# Tuning an antibody against Gyc89Da

The target was soluble guanylate cyclase 89Da (Gyc89Da) from Drosophila melanogaster.

Target sequence: MYGMLYESVQHYVQEEYGVDIWRKVCHIIDCKHNSFKTHQIYPDKLMPDIAEALSACTGESFDFCMNFFGRCFVRFFSNFGYDKMIRSTGRYFCDFLQSIDNIHLIMRFTYPKMKSPSMQLTNMDDNGAVILYRSSRTGMSKYLIGQMTEVAREFYGLEIKAYVIESQNDISGGTAGPIKLTDGPLTVIVKYRLDFD

Starting antibody Fv, numbered sequentially along each chain: VH: EVQLVESGGGLVQPGGSLRLSCAASGFTFSKYWMHWLRQVPGKGPVWVSRIYSDGKRTNYADSVRGRFTISRDNANNTLFLQMNSLRADDTALYFCARAYKGHWYFDYWGQGTPVTVSS VL: EIVLTQSPVTLSVSPGERVTLSCRASQSVDSYLAWYQQKLGQGPRLLIYGASTRATDIPARFSGSGSETEFTLTISSLQSEDFAVYYCQQYDYWPYTFGQGTKLEIK

A model of the two together, with the target as the first chain:
Amino acid sequence: MYGMLYESVQHYVQEEYGVDIWRKVCHIIDCKHNSFKTHQIYPDKLMPDIAEALSACTGESFDFCMNFFGRCFVRFFSNFGYDKMIRSTGRYFCDFLQSIDNIHLIMRFTYPKMKSPSMQLTNMDDNGAVILYRSSRTGMSKYLIGQMTEVAREFYGLEIKAYVIESQNDISGGTAGPIKLTDGPLTVIVKYRLDFD
Amino acid sequence: EVQLVESGGGLVQPGGSLRLSCAASGFTFSKYWMHWLRQVPGKGPVWVSRIYSDGKRTNYADSVRGRFTISRDNANNTLFLQMNSLRADDTALYFCARAYKGHWYFDYWGQGTPVTVSS
Amino acid sequence: EIVLTQSPVTLSVSPGERVTLSCRASQSVDSYLAWYQQKLGQGPRLLIYGASTRATDIPARFSGSGSETEFTLTISSLQSEDFAVYYCQQYDYWPYTFGQGTKLEIK
Repeated sequence: MYGMLYESVQHYVQEEYGVDIWRKVCHIIDCKHNSFKTHQIYPDKLMPDIAEALSACTGESFDFCMNFFGRCFVRFFSNFGYDKMIRSTGRYFCDFLQSIDNIHLIMRFTYPKMKSPSMQLTNMDDNGAVILYRSSRTGMSKYLIGQMTEVAREFYGLEIKAYVIESQNDISGGTAGPIKLTDGPLTVIVKYRLDFD
Repeated sequence: EVQLVESGGGLVQPGGSLRLSCAASGFTFSKYWMHWLRQVPGKGPVWVSRIYSDGKRTNYADSVRGRFTISRDNANNTLFLQMNSLRADDTALYFCARAYKGHWYFDYWGQGTPVTVSS
Repeated sequence: EIVLTQSPVTLSVSPGERVTLSCRASQSVDSYLAWYQQKLGQGPRLLIYGASTRATDIPARFSGSGSETEFTLTISSLQSEDFAVYYCQQYDYWPYTFGQGTKLEIK
């Protein structure tokens, strides 16, 4: 993942839990980084490792920590101008949901090695939506739920409940099914239900 | 002149319920994490529960999870502990304590309110 | 969870003496240790945090030292108001725990 994601985690962990907590987390995971470089690639494993360490220091659950980190990234958007990009997608939260893949394409001009998930709005009504998520990364469901919940609240004034209704090839919280291998990398497939209000 | 004043303690039978209150004054209550701790005479304090500044996020010691509920009213500077399904080993002096946001030590404590659970 | 062991359990001393209280952790807690004073009928009072930093309005006669597993609280010239029970608390790993206390009595 790009350092921008880990910068958001460091910033909001320090703000929410204190600088001593961040120092403890870095000690636990043997992190050699004093700061993250926005455009540098870091191991994907760092995200769940930080969540596990934060859980050990604070008593928050691992799932809560991953959700919190997703919310951290959304809160960090103004540092990179993405808040304006999200507001330009339309008046309603579902306009944003339909635009996520286009937003990721725009971000690749700045972050050309970004591995973004595919996010398809498959169903929509007055009471909610269903998102089909596909990615090469496992264990990110709570992180994504945190992101979607925070976008809805921050940009649309909408309280949502988001949860997994189906998953394939994910290791961390979906209902596991048999892995169906493709000719390419293993694909994580998760279906999310978003209940509005 | 920071003050934390606990109330609502008393004698209760096993399986009973009790609601503790902590009135706060002399500081900006909404900037502090609030905690309940308890102490058996002759022993050190034991942490019971915390509630963050937002009033929504909470954590509990395993011994009280599912039985106790911490809450706060930031408009009226009051902390609460609802205690249900009380047991004899819940008998203790209960303190409310504050921690500045991001601090994990307790910079001010009340005088405590006694809770006795016995037949 | 991390067990903190304080020694001595009770210490009888006279005003004006230099007093050293010990706290030992069952595993390293780095410098994330606090000291509290508790007088009869009162709640604990924060004295020291971060092993060695005095809290606001704490007299200079109180000092803390140590790291990892071994910590001390020193009172350089004991005053009559210093007779109390003293507790250490670790805040390195959840759950945060307290020692059993050291009672400081007048001789």

All structures and outcomes here were computed, not measured, and real binding may differ.

## 1. Heavy-chain K56T

The first candidate replaced a lysine in CDR-H2, which had no lasting contact with the target, with threonine. The binder with K56T was predicted to underperform the starting design, which remained the baseline. Threonine made no contact either, so the contacts did not explain the loss.

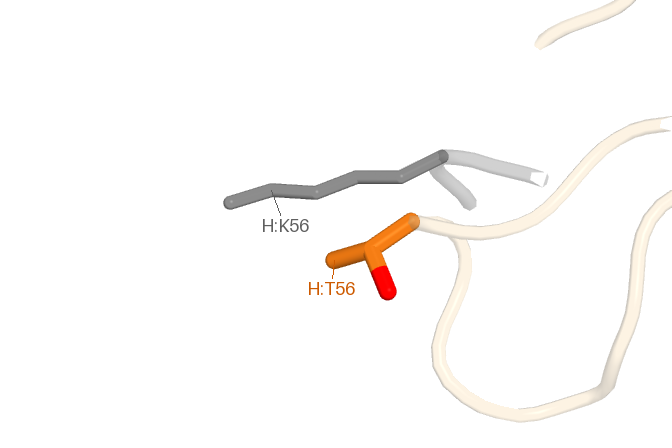
Heavy-chain K56T, with the old side chain gray and the new one orange; target residues, blue in close-ups, are too distant to appear. Dashes in these pictures mark polar contacts in a single prediction; only those that persist from model to model count as bonds in the text.

## 2. Heavy-chain D54S and A99I

D54S removed a negative charge from CDR-H2, and A99I added hydrophobic bulk to CDR-H3. Neither original residue engaged the target. Together the substitutions raised predicted affinity, and both entered the baseline.

The new residues also stayed off the target, but heavy-chain Y52 gained a hydrogen bond to target Y17 and stopped packing against target E60. The benefit may have come indirectly, through loop positioning, and could not be assigned to either substitution.

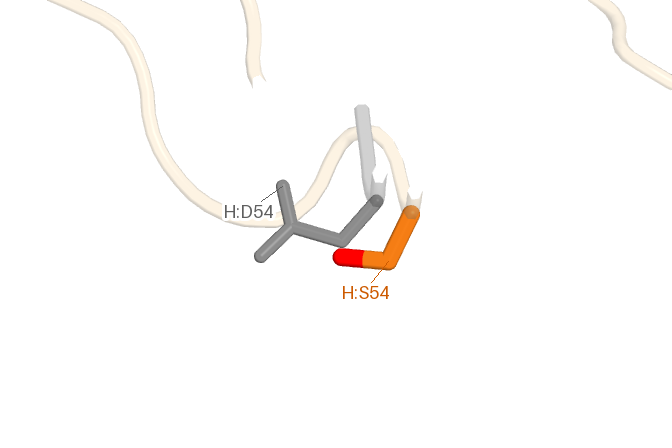
Heavy-chain D54S, with no target residue close enough to draw.

## 3. Heavy-chain K56H and I99V, light-chain Q89L

These substitutions fell in CDR-H2, CDR-H3 and CDR-L3, at positions without stable target contacts. Following them, the binder was expected to bind about as strongly as before, and none was kept.

Light-chain D92 gained a salt bridge to target K24, and heavy-chain R57 settled against target E60, while light-chain Y96 lost its hydrogen bond to the backbone of target C57. These shifts may have canceled out.

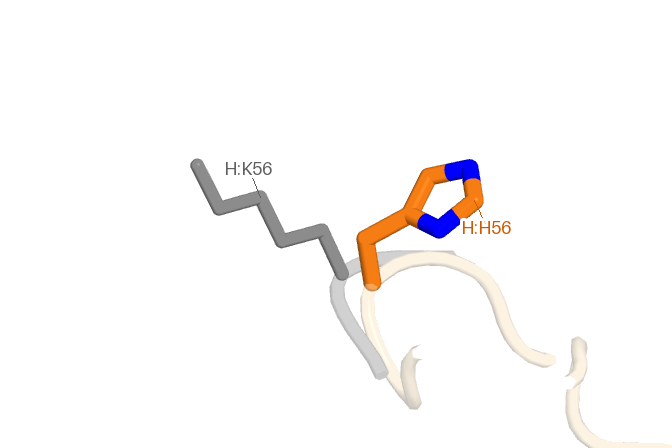
Heavy-chain K56H, with no target residue in range.

## 4. Light-chain D92P

Proline replaced a CDR-L3 aspartate whose backbone hydrogen-bonded to target K24. With D92P, the prediction was that affinity would fall sharply, so the aspartate stayed.

Proline only rested against target K24. New contacts appeared elsewhere, but heavy-chain Y52 lost its packing on target Y17, heavy-chain W104 lost its hydrogen bond to that residue's backbone, and light-chain Y32 left target D20. Proline restricts backbone geometry, so it may have reshaped the loop and shifted the whole fit.

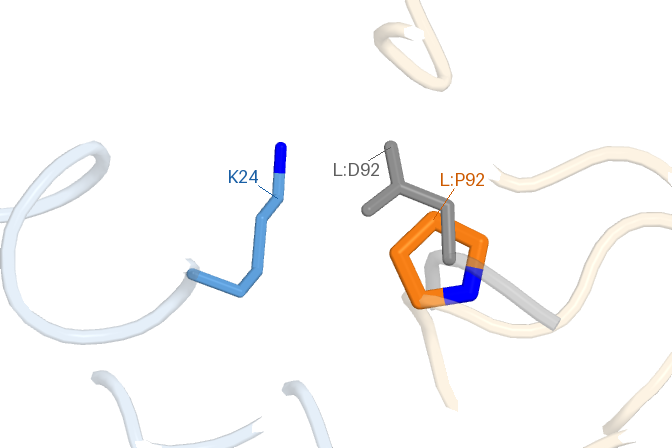
Light-chain D92P beside target K24.

## 5. Heavy-chain H35Y and I99V

This candidate enlarged a ring in CDR-H1 and trimmed a side chain in CDR-H3, neither of which had been in steady contact with the target. The binder with H35Y and I99V was predicted to outbind the baseline and took its place.

Neither new residue reached the target, although heavy-chain R57 gained packing against target E60. Altered packing within the antibody was a plausible cause, but the two substitutions were not separated.

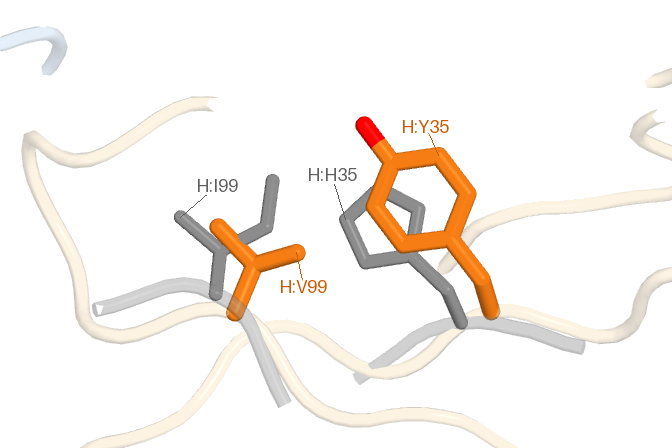
Heavy-chain H35Y and I99V, with no target residue near enough to show.

## 6. Heavy-chain W33N, Y52V and R57I, light-chain Y32E and Y93W

In the heavy chain, W33 lay against target Y17, Y52 packed against target E16 and Y17 and hydrogen-bonded to Y17 and E60, and R57 touched target F64 and formed a salt bridge with E60. Light-chain Y32 covered target D20 and K24, and light-chain Y93 met target I28. Replacing all five lowered predicted affinity drastically, and the baseline stood.

The complex could not be modelled reliably, leaving the new contacts unknown. Removing the rings around target Y17 and a positive partner for target E60 probably hurt, though no single substitution could be blamed.

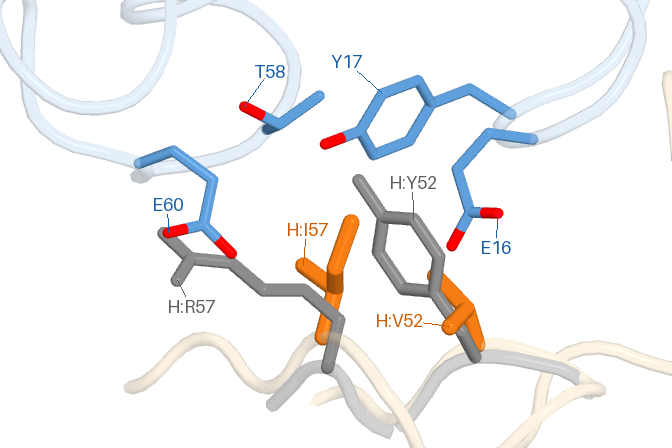
Heavy-chain R57I and Y52V with target E16, Y17, T58 and E60, the old binder overlaid on the new pose.

## 7. Heavy-chain Y35H, light-chain S31N

Histidine returned to CDR-H1, and asparagine replaced a CDR-L1 serine. Neither outgoing residue had a regular partner on the target. After these substitutions, modelled binding was about as strong as before, and the baseline was retained.

Heavy-chain Y52 lost its hydrogen bond to target Y17, and heavy-chain R57 its packing against target E60. Those contacts, like heavy-chain Y35 itself, appeared dispensable.

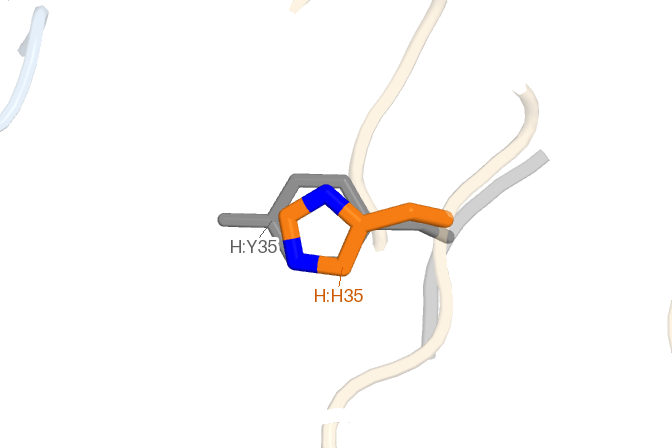
Heavy-chain Y35H, with the target too distant to draw.

## 8. Heavy-chain R50L, R57L, N59H and W104M, light-chain D92L

Heavy-chain R50, R57 and N59 held target E60 through salt bridges and hydrogen bonding, with R50 also bonding to the backbone of target T58. Heavy-chain W104 nestled among target Y17, I21 and T58, and the backbone of light-chain D92 bonded to target K24. With all five replaced, affinity was expected to drop steeply, and nothing was carried forward.

No trustworthy binding arrangement emerged. Leucine cannot pair with a carboxylate, and methionine lacks tryptophan's broad ring and hydrogen-bond donor, so several losses probably combined.

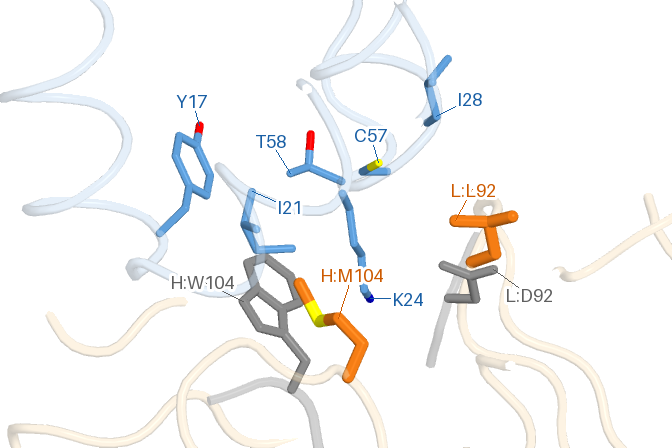
Heavy-chain W104M and light-chain D92L with target Y17, I21, K24, I28, C57 and T58.

## 9. Heavy-chain Y35H and K56Y

This candidate took a tyrosine out of CDR-H1 and put one into CDR-H2, both at positions that sat clear of the target. The binder with Y35H and K56Y roughly matched the baseline in predicted affinity and was not adopted.

The new tyrosine only grazed target E16 and F64, perhaps burying too little surface to matter.

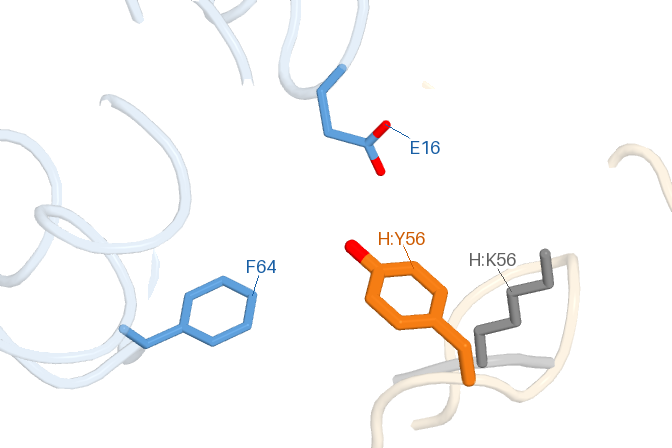
Heavy-chain K56Y near target E16 and F64.

## 10. Heavy-chain Y35H, light-chain S31D, G50K, Q89L and Y93F

Of these five residues, only light-chain Y93 had a consistent contact, against target I28. The set raised predicted affinity slightly and became the baseline.

Light-chain F93 kept target I28 and added target A56, a nonpolar pairing that suits a ring without a hydroxyl. Light-chain K50, in CDR-L2, brushed target D20. Meanwhile, heavy-chain K101 lost its salt bridge to target E16, and the contacts lost in candidate 7 disappeared again. That trade may explain why the combined gain was small.

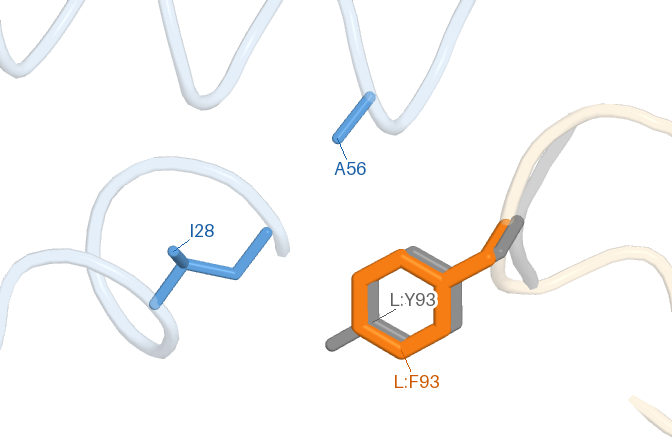
Light-chain Y93F beside target I28 and A56.

## 11. Light-chain Y32Q

Glutamine replaced the CDR-L1 tyrosine that lay across target D20 and K24. Following Y32Q, the binder was predicted to hold the target about as strongly as before, so tyrosine remained.

Glutamine packed against and hydrogen-bonded to target K24, and light-chain K50 formed a salt bridge with target D20. Light-chain D92 lost its backbone bond to target K24, and light-chain F93 left target A56. Polar contacts could apparently stand in for a ring along this charged stretch of helix.

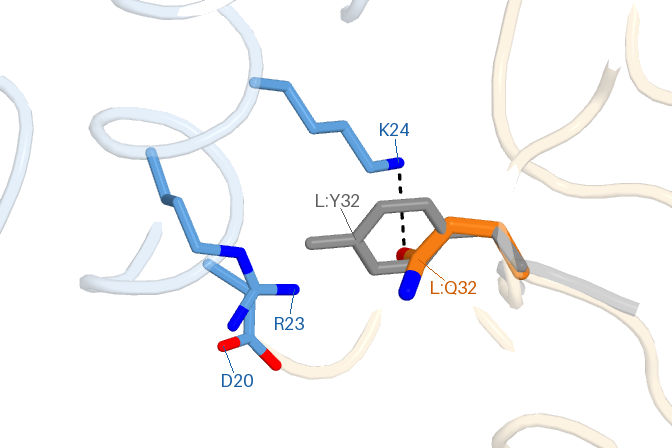
Light-chain Y32Q with target D20, R23 and K24.

## 12. Heavy-chain V99T

A CDR-H3 valine with no stable target contact became threonine, which is similar in shape but polar. With V99T, affinity was expected to stay put, and the baseline did not change.

Light-chain Y32 gained a hydrogen bond to the backbone of target D20, and light-chain K50 a salt bridge to its side chain. Such polar contacts compete with water, which may have limited their value.

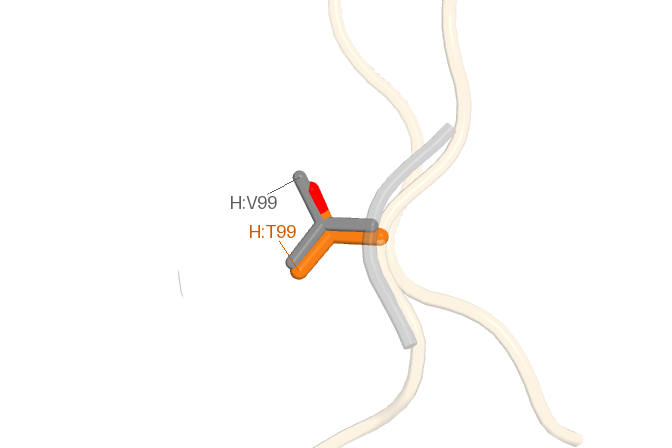
Heavy-chain V99T, with no target residue nearby.

## 13. Heavy-chain K31S and V99T, light-chain L89F

V99T reappeared alongside the removal of a CDR-H1 lysine and a larger hydrophobic residue in CDR-L3. None of the old residues engaged the target. This combination raised computed affinity, and all three substitutions joined the baseline.

The contacts were unchanged and offered no explanation. Since V99T alone had been neutral, the gain probably involved K31S, L89F or an interplay among the three.

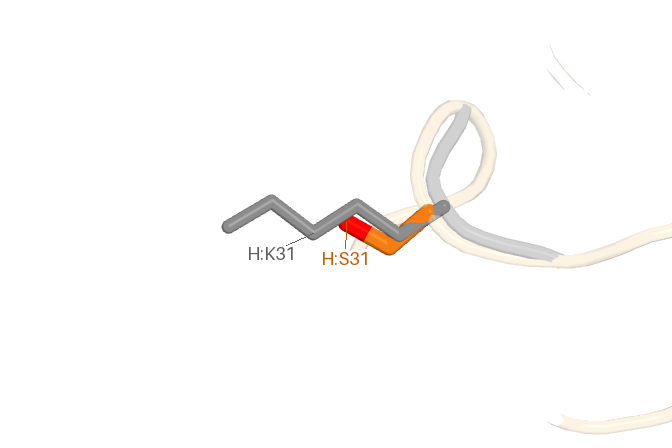
Heavy-chain K31S, with no target residue within drawing distance.

## 14. Heavy-chain W33L, light-chain D92V

Heavy-chain W33 leaned on target Y17, while light-chain D92 by now only skimmed target K24 and C57. The binder with W33L and D92V was predicted to fall short of the baseline and was set aside.

Valine packed against target K24, but leucine did not reach target Y17, and heavy-chain K101 left target E16. New hydrogen bonds to target D20 and H27 did not compensate. Losing the large ring was a plausible cause, though valine may have contributed.

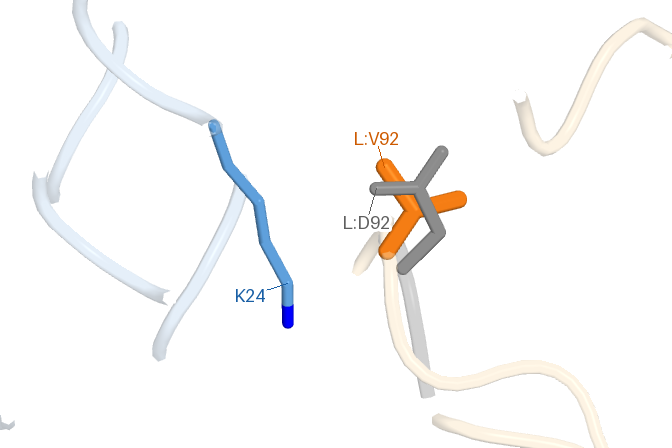
Light-chain D92V next to target K24.

## 15. Light-chain D31S

This substitution restored the original CDR-L1 serine in place of an aspartate with no persistent target contact. Afterward, predicted binding was about as strong as before, and the baseline kept D31.

Serine made no contact either, although light-chain K50 again paired with target D20. The negative charge at this position seemed unnecessary.

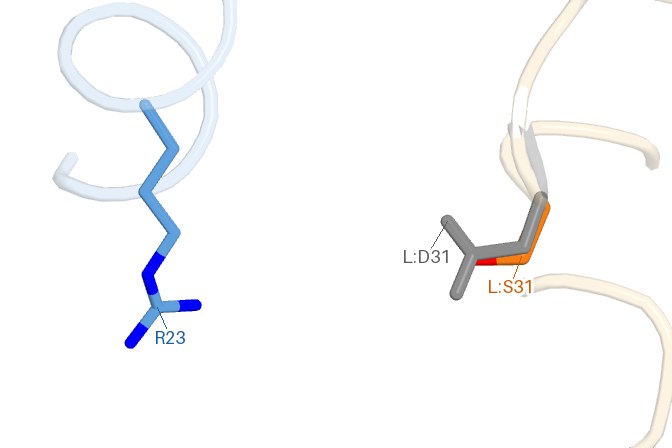
Light-chain D31S near target R23.

## 16. Light-chain D30Y and W94V

D30 in CDR-L1 had no steady partner, whereas W94 in CDR-L3 lay over target T58 and G59 and shared a backbone-to-backbone hydrogen bond with target A56. With D30Y and W94V, affinity was expected to decrease greatly, and neither was kept.

Valine preserved the backbone bond and touched the same residues, while the new tyrosine reached target H27. Elsewhere, polar contacts formed with target D20 and K24, and heavy-chain K101 left target E16. These changes did not readily explain so large a drop. Valine may have covered much less surface than tryptophan, but D30Y could not be cleared of blame.

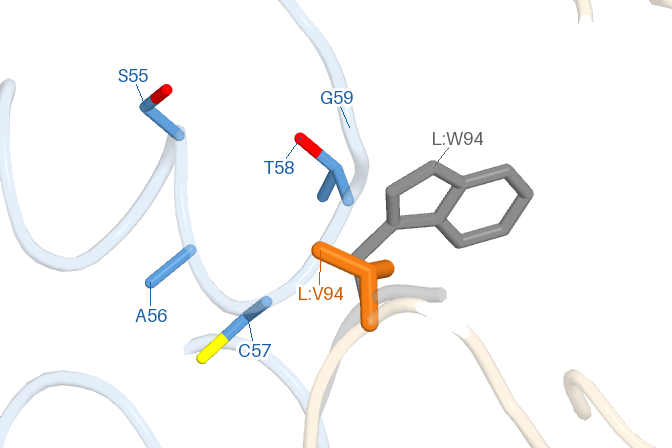
Light-chain W94V with target S55, A56, C57, T58 and G59.

## The resulting design

Candidate 13 was the best overall, with a confidently modelled interface and far better predicted binding than the start. It carried heavy-chain K31S, D54S and A99T, and light-chain S31D, G50K, Q89F and Y93F.

Final sequence: VH: EVQLVESGGGLVQPGGSLRLSCAASGFTFSSYWMHWLRQVPGKGPVWVSRIYSSGKRTNYADSVRGRFTISRDNANNTLFLQMNSLRADDTALYFCARTYKGHWYFDYWGQGTPVTVSS VL: EIVLTQSPVTLSVSPGERVTLSCRASQSVDDYLAWYQQKLGQGPRLLIYKASTRATDIPARFSGSGSETEFTLTISSLQSEDFAVYYCFQYDFWPYTFGQGTKLEIK

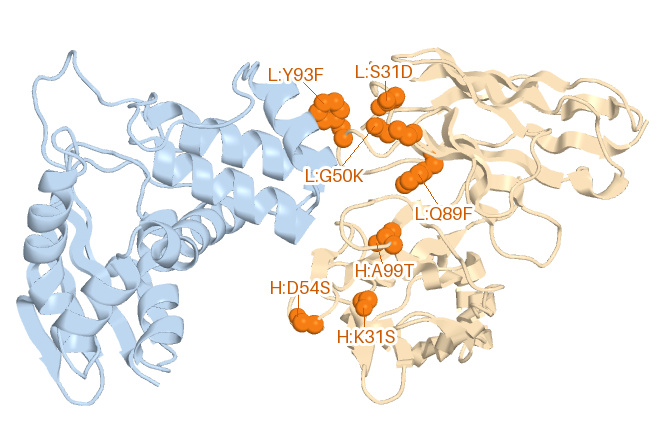
The final complex, with the target pale blue, the binder pale orange and side chains that differ from the start as orange spheres.

## What Gyc89Da wants from a binder

The predictions favored large aromatic side chains around target Y17: heavy-chain W33, Y52 and W104, with W104 also reaching target I21 and T58. Around target E60, they favored positive charges and hydrogen-bond donors, supplied by heavy-chain R50, R57, Y52 and N59.

In the light chain, the favored design had W94 over target T58 and G59 and a ring at position 93 against target I28. Hydrogen bonds ran from the backbones of light-chain Y91 and W94 to target K24 and A56, and from light-chain Y96 to the backbone of target C57. Light-chain position 32 accepted either tyrosine or glutamine.

The predictions disfavored proline at light-chain 92, threonine at heavy-chain 56, and candidates that stripped out the central tryptophans or arginines, although those were only replaced alongside other residues. Extra polar contacts at target D20 brought no evident benefit. The clearest predicted gains came from keeping the aromatic and charged core intact while changing residues that did not touch the target.